# An antibody Fv against a DNA polymerase beta domain protein region

Target, a DNA polymerase beta domain protein region from the Bacteroidota/Chlorobiota group (possibly one domain of a longer protein): METTQNIANKLSKLKVRLKERYPISSMALFGSYARNEQTDTSDVDIMVEFDGKIGIRFIDLANEIEKALGLKVDLVSKKGIKEQYLNTILSDLIYV

Starting antibody Fv, heavy chain and light chain: VH: EVQLQQSGPELVKPGASVKVSCKASGYTSTNEFIYWVKQNHGESLEWIAYIDLRDEGTFYNQKFQGKATVTLDKSSSTAFMHLNSLTSEDSAVYYCARQGTYSDFWGQGTLVTVSA VL: QAVVTQESALTTSPGETVTLTCRSSTGALTDDYYVNWVQEKPDHLFSGLIGVTSNRYPGVPARFSGSLTGDKAVLTITGAQTEDEAIYFCALISSDSMVFGGGTKLTVL

This is the structural model for those sequences.
């Protein structure tokens, strides 16, 4: 089980490489990892914003992050989050 | 194991429309897409469109723009593809496929036959 | 739009290593695309093997591997088995398109 700080550090370094290939404008950790409530089976919840078109390459991005972290990843675009859930997620964010 | 179940074969006349369904268990992942493929004469494959299961955003092959419309009913975990103004050139087997981080599952295919 | 080319047919024997290729008419298969590999067995039974160029899906035998080399994507079957006799399609995927190759019929004798 990875610590929140370790995941955040890995993501921060990874983000630099990812921005070279994907139109990422921001990346943040949320959910159980952001609250230090993760278990051995928890997905790593990551919110991402884009400043360009991503389309189905969203799957490519999710796979690349998952390979780099060695953990199951739930990648979510901010644009796709329903308004009622967004406020809850925003309270937990750890931007990387 | 999760499977995609497509609706049965369609025999229709030129000018008609058909709606092909594609039912899957559990549309719970935010990383998944349903895409649709046309198989011509049992050989070549053409991508028609895909739909993002989270926000229902759609992307179309320009060749099928205006011909195909894809939608999703999240409550029934069923995706749909509507084909309009059918001609004999639309006769084919149509597949849906569910692509995610951990899988690429295909439906069994739906035969559409357009004959006068 | 790109044209995707695959060998039309290949023949191998049980235990041998066989390599299937997937090329784009527009040249290099790099940062703008990733490649999926799909297997079609008799009676139109399709299943995904490889996603994102090299990621083998769970349940797919370890003898299947994918890679990208310059202007082509490669599916390698290390130690082919008779059950691997099938048609193999590659698909080039970008942010707004998916283009399938013509498929390679693999015979295992």

Residues are numbered sequentially along each chain. All structures and outcomes here are computed by a prediction model, and none is confirmed by experiment.

## The site on the target

The surface in question joins a helical stretch, Ile56 to Glu66, to a strand running from Val73 to Ser77, with loop residues Lys53 to Gly55 alongside. It mixes greasy side chains (Ile56, Phe58, Ile59) with acidic ones (Asp60, Glu64, Glu66) and a few basic ones, such as Arg21 and Arg57. The starting antibody has no reliable predicted placement on it, so its own contacts cannot be described.

## The CDR3 loops of both chains

The first candidate carries the light-chain change Met98Gln, in CDR-L3. It is predicted to be damaging, and the starting design remains the best so far. Neither version has a dependable modelled pose, so contacts cannot explain the result. In general terms, the change swaps a hydrophobic side chain for a polar one, which may suit a greasy neighbor less well.

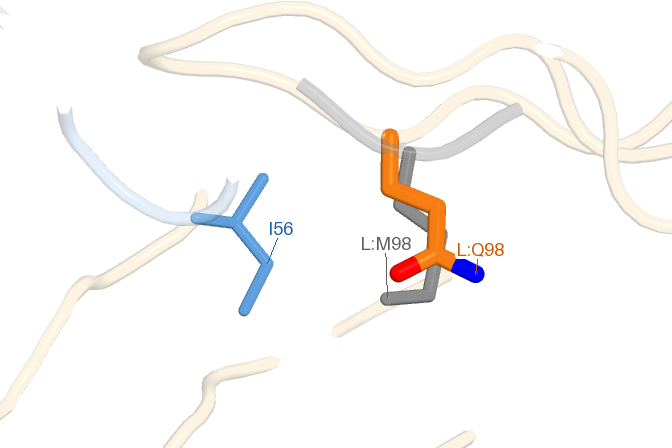
Light-chain Met98Gln, with the old side chain in gray, the new one in orange and target Ile56 in blue. These views use one predicted model apiece and draw its polar contacts as dashes; the description keeps to bonds found in a majority of the models.

The next candidate makes the heavy-chain change Thr101Arg, in CDR-H3. This is a predicted gain, and Arg101 is carried forward. What Thr101 does beforehand is unknown, but the arginine has a well-defined modelled role: it forms a salt bridge with target Glu66, hydrogen-bonds to Asn63 and to the backbone of Val73, and rests against Ala62. Its own backbone also hydrogen-bonds to Asn63. A long, positively charged side chain plausibly suits this spot because an acidic residue lies within its reach.

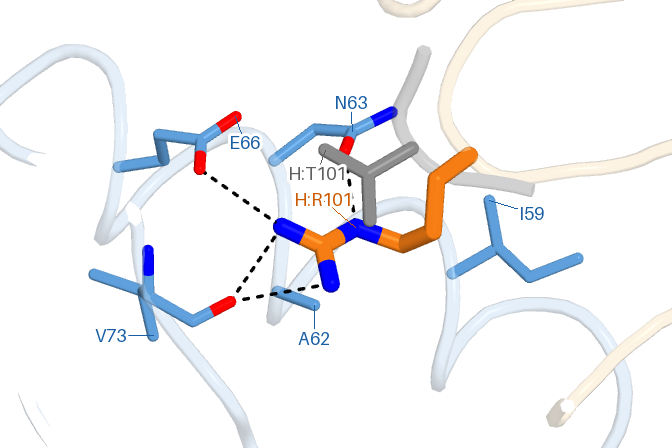
Heavy-chain Thr101Arg, shown with target Ile59, Ala62, Asn63, Glu66 and Val73.

## Heavy-chain loops over Gly55 to Ile59 and Glu66

Heavy-chain Tyr50Asn, in CDR-H2, is computed to be unfavorable, so Tyr50 stays. In the best design so far, Tyr50 lies against target Gly55 and Ile56, and its side chain hydrogen-bonds to the backbone of Ile56. The asparagine version has no trustworthy pose, so it is unclear which of these contacts survive or what causes the loss.

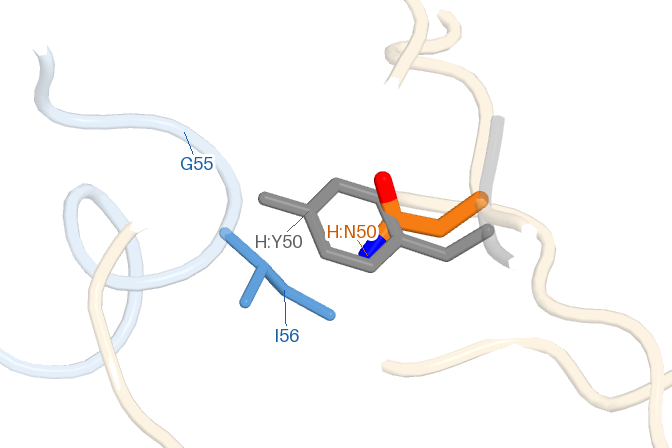
Heavy-chain Tyr50Asn, shown with target Gly55 and Ile56.

Heavy-chain Tyr102Pro, in CDR-H3, comes out as a large predicted loss and is not kept. Tyr102 touches target Glu66 and hydrogen-bonds to it, while the proline version cannot be placed with confidence. Proline has no side-chain hydrogen-bonding group and stiffens the backbone, so it is probably a poor substitute in this loop.

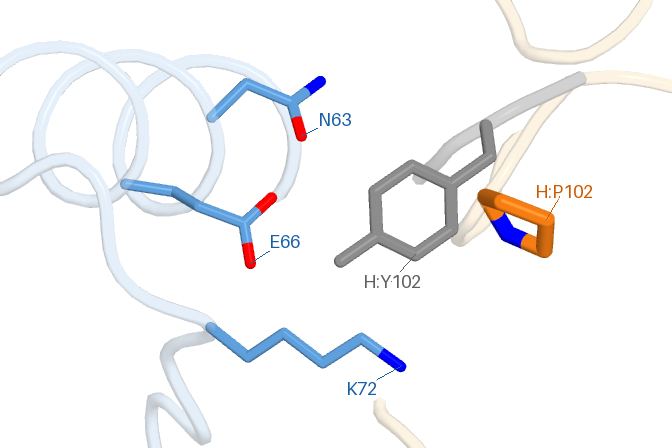
Heavy-chain Tyr102Pro, shown with target Asn63, Glu66 and Lys72.

With heavy-chain Tyr50Asp, the prediction is advantageous, and Asp50 joins the best design so far. The new side chain still touches target Ile56 but gives up Gly55 and the hydrogen bond to the backbone of Ile56. Around it, heavy-chain Phe33 gains contact with Phe58, Tyr35 with Ile56, and Arg54 with Gly80, while light-chain Tyr34 moves off Tyr22 and Arg57. The smaller residue may give its neighbors room, but asparagine is similar in size and is unfavorable, so size alone does not account for the gain.

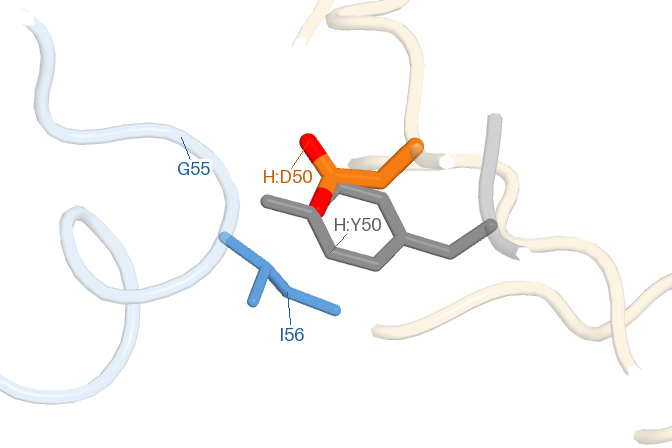
Heavy-chain Tyr50Asp, shown with target Gly55 and Ile56.

Heavy-chain Thr58Ser, also in CDR-H2, is predicted to be tolerated, with no real difference, and the threonine is retained. Either residue only grazes target Lys53. Serine keeps the hydroxyl and drops a methyl group, a small loss at a spot with so little contact. Arg54 no longer rests on Gly80 in this model, without visible consequence for the outcome.

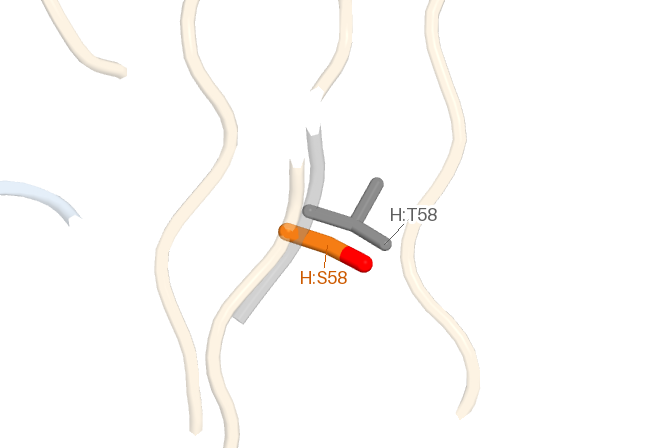
Heavy-chain Thr58Ser, with no target residue close enough to be drawn.

Heavy-chain Phe33Met, in CDR-H1, is predicted to be severely damaging, and Phe33 remains. The phenylalanine covers a greasy patch of the target formed by Gly55, Ile56, Phe58 and Ile59. Methionine is hydrophobic too, but it lacks the flat aromatic ring, which may be what this patch needs. The methionine version has no confident placement, so the lost contacts cannot be traced one by one.

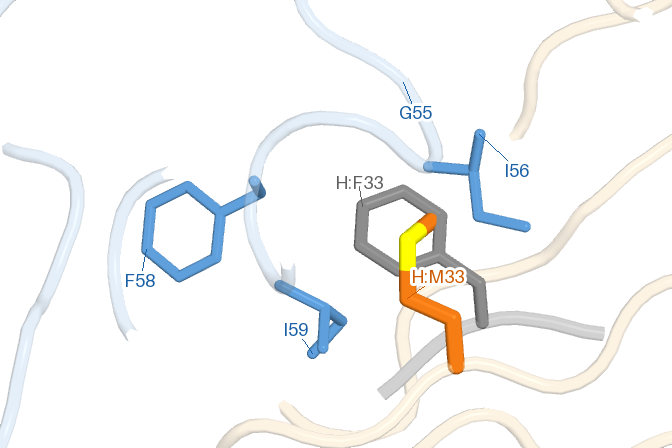
Heavy-chain Phe33Met, shown with target Gly55, Ile56, Phe58 and Ile59.

## The light chain beside Asp60 and Glu64, and the base of CDR-H3

Light-chain Val52His, in CDR-L2, is computed to be strongly favorable, and His52 is carried forward. Val52 touches only target Asn63. Histidine keeps that contact, reaches Asp60 as well, and hydrogen-bonds to it. Elsewhere, heavy-chain Asn31 gains hydrogen bonds to the side chain and backbone of Ser77, and Arg54 gains one to the backbone of Gly80, while Tyr102 loses its hydrogen bond to Glu66. The larger, aromatic side chain plausibly helps by covering more of the helix; this change alone does not show how much the hydrogen bond adds.

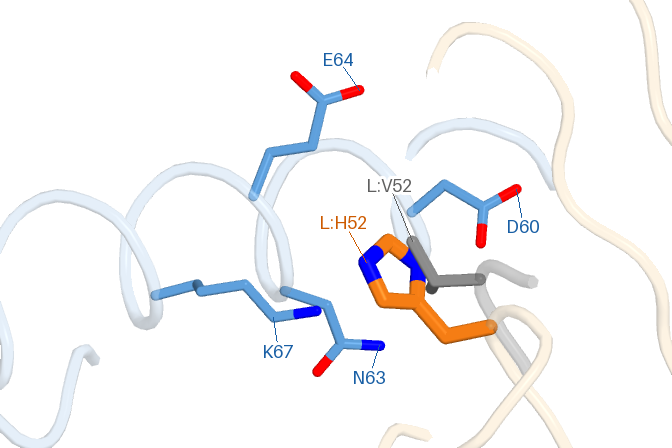
Light-chain Val52His, shown with target Asp60, Asn63, Glu64 and Lys67.

Heavy-chain Gly100Val, in CDR-H3, is a predicted loss, so the glycine stays. Both residues make only marginal contact with target Ile59, and the contacts therefore do not explain the result. One possibility is that the loop relies on glycine's flexibility, which valine's branched side chain restricts.

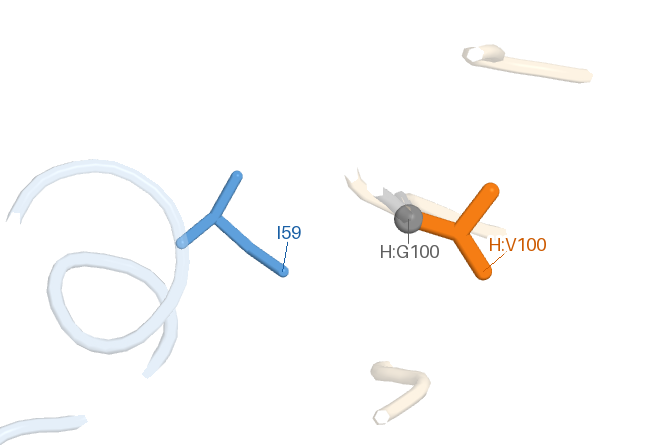
Heavy-chain Gly100Val, shown with target Ile59.

For light-chain Tyr34Phe, in CDR-L1, the predicted effect is neutral, and Tyr34 is kept. Both rings lie against target Asp60 and Glu64, but only tyrosine hydrogen-bonds to Glu64. Since losing that bond changes little, the shared aromatic ring probably matters more here than the hydroxyl.

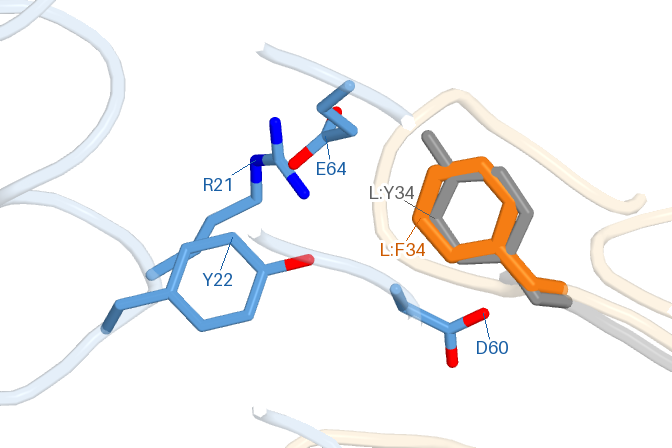
Light-chain Tyr34Phe, shown with target Arg21, Tyr22, Asp60 and Glu64.

Light-chain Ser95Ala, in CDR-L3, is also predicted to be tolerated, leaving the best design so far unchanged. Serine and alanine alike sit at the margin of target Arg57. Removing a hydroxyl that makes no listed hydrogen bond would be expected to cost little.

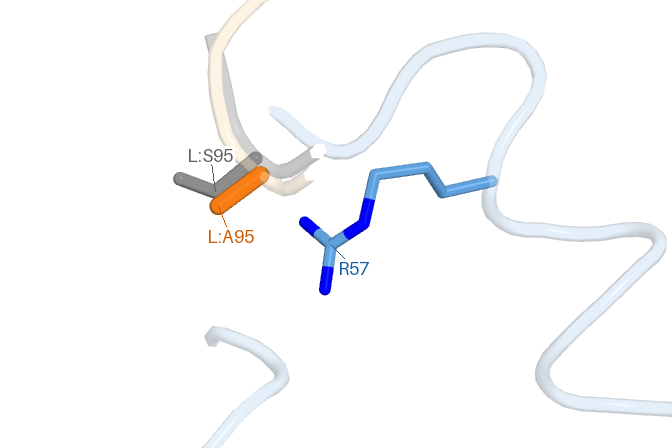
Light-chain Ser95Ala, shown with target Arg57.

## The Ile56 and Ile59 patch and its rim

Heavy-chain Gln99Tyr, in CDR-H3, is predicted to make no meaningful difference, and Gln99 stays. Both side chains lie on target Ile56 and Ile59. Tyrosine brings an aromatic ring to this greasy pair, but heavy-chain Tyr35 loses its contact with Ile56 in the same model, which may offset any benefit.

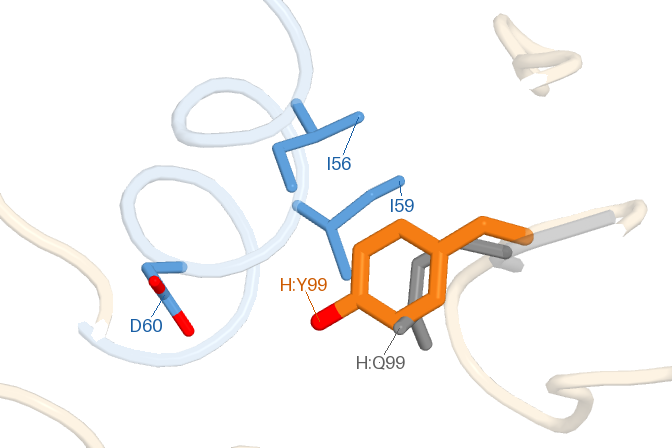
Heavy-chain Gln99Tyr, shown with target Ile56, Ile59 and Asp60.

The heavy-chain change Ser29Asn, in CDR-H1, is another that the model tolerates without a gain, so Ser29 remains. Serine lies at the fringe of target Asp74 and Val76, and asparagine stays near Val76 only. The backbone of light-chain Ser94 picks up a hydrogen bond to Arg57, yet the overall prediction hardly moves. Both residues are polar and peripheral, which fits a neutral result.

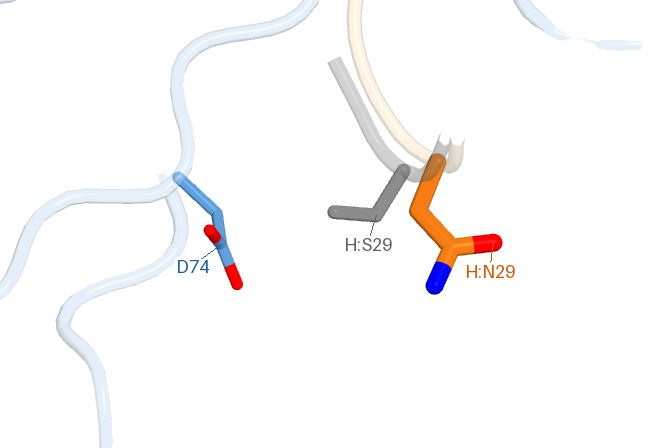
Heavy-chain Ser29Asn, shown with target Asp74.

Light-chain His52Phe is predicted to be about as good as the histidine, which is retained. Phenylalanine loses the hydrogen bond to target Asp60 but keeps contact with Asp60 and Asn63 and adds Glu64. The result suggests that an aromatic side chain of this size is what position 52 chiefly needs, with the hydrogen bond dispensable.

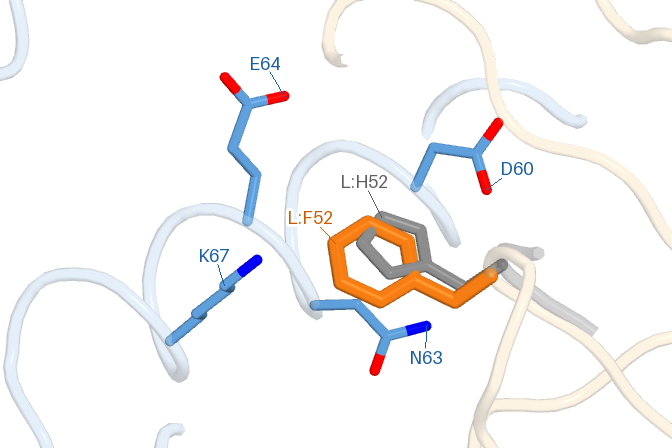
Light-chain His52Phe, shown with target Asp60, Asn63, Glu64 and Lys67.

Light-chain Ser94Arg, in CDR-L3, is computed to be neutral and is not adopted. Serine and arginine both have only slight contact with target Arg57. The added positive charge faces a residue of the same charge, so it has no obvious partner there.

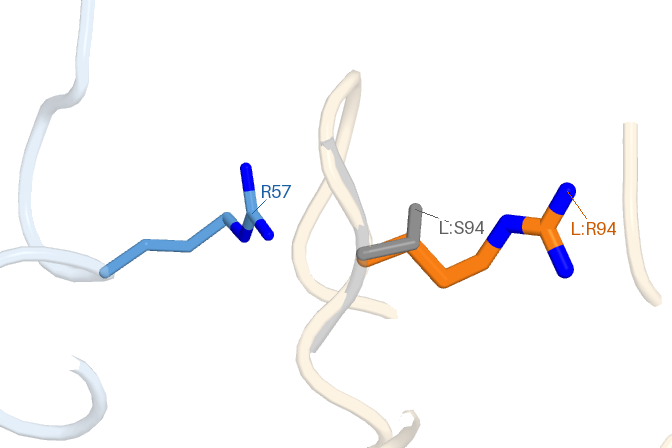
Light-chain Ser94Arg, shown with target Arg57.

Heavy-chain Asp50Tyr, which restores the starting residue, is a large predicted loss, and Asp50 stays. Tyrosine still touches target Gly55 and Ile56 and regains the hydrogen bond to the backbone of Ile56. In exchange, heavy-chain Asn31 loses its hydrogen bonds to Ser77, and Tyr35 loses Ile56. The bulky ring may be displacing its neighbors, making a good local contact costly overall.

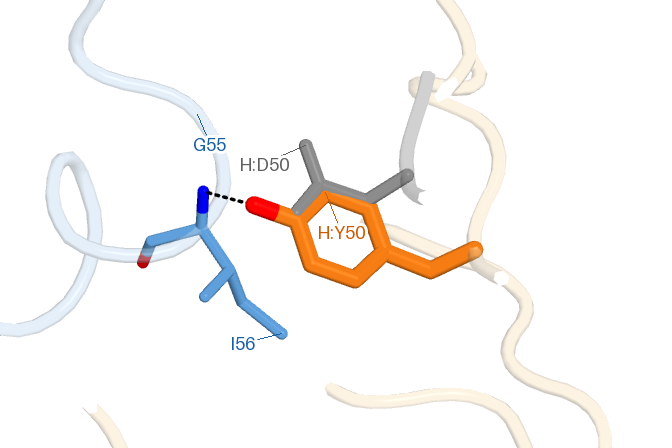
Heavy-chain Asp50Tyr, shown with target Gly55 and Ile56.

Heavy-chain Phe59Met, in CDR-H2, is predicted to be tolerated, and Phe59 is kept. Phenylalanine lies on target Lys53 and Gly55; methionine covers both and adds Ile54. The backbone of light-chain Ser94 gains a hydrogen bond to Arg57, while Asp50 loses its contacts with Gly55 and Ile56. Either hydrophobic side chain seems to serve at this edge.

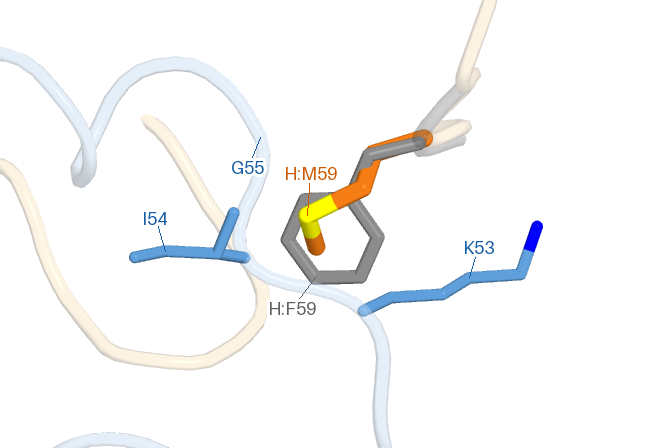
Heavy-chain Phe59Met, shown with target Lys53, Ile54 and Gly55.

## The best design overall

The best design combines heavy-chain Thr101Arg and Tyr50Asp with light-chain Val52His. It is predicted to be far better than the start, and its modelled interface is confident.

Best design, heavy chain and light chain: VH: EVQLQQSGPELVKPGASVKVSCKASGYTSTNEFIYWVKQNHGESLEWIADIDLRDEGTFYNQKFQGKATVTLDKSSSTAFMHLNSLTSEDSAVYYCARQGRYSDFWGQGTLVTVSA VL: QAVVTQESALTTSPGETVTLTCRSSTGALTDDYYVNWVQEKPDHLFSGLIGHTSNRYPGVPARFSGSLTGDKAVLTITGAQTEDEAIYFCALISSDSMVFGGGTKLTVL

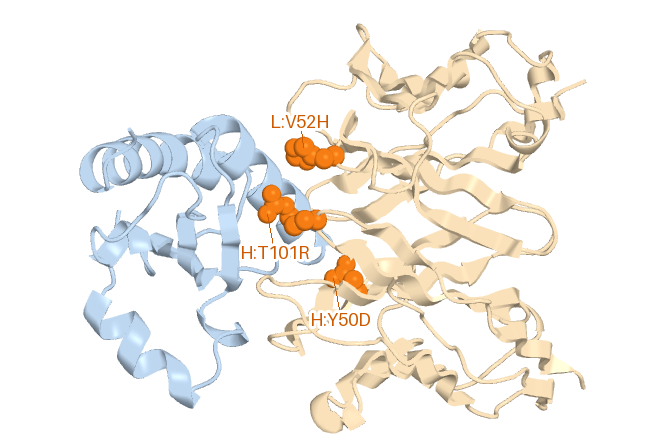
The whole final complex, with the target in pale blue, the binder in pale orange and the side chains that differ from the start as orange spheres.

## What this target wants from a binder

The predictions favor an aromatic residue at heavy-chain position 33, over the greasy patch of Gly55, Ile56, Phe58 and Ile59; methionine is not enough. Beside it, position 50 favors aspartate over both tyrosine and asparagine, so neither small size nor local contact is a sufficient guide.

At heavy-chain position 101, arginine is favored over threonine, probably because it can pair with Glu66. The same loop appears to need Gly100, and proline is best avoided at position 102.

Across the helix, light-chain position 52 favors a sizeable aromatic side chain, histidine or phenylalanine, over valine. Position 34 accepts tyrosine or phenylalanine. At light-chain position 98, methionine, which touches Ile56 in the final model, is favored over glutamine, though the reason is less certain.

Heavy-chain positions 29, 58, 59 and 99 and light-chain positions 94 and 95 tolerate the single changes tried. Other modelled contacts, such as the salt bridge between light-chain Asp32 and target Arg21, are untested by any change, so their importance remains open.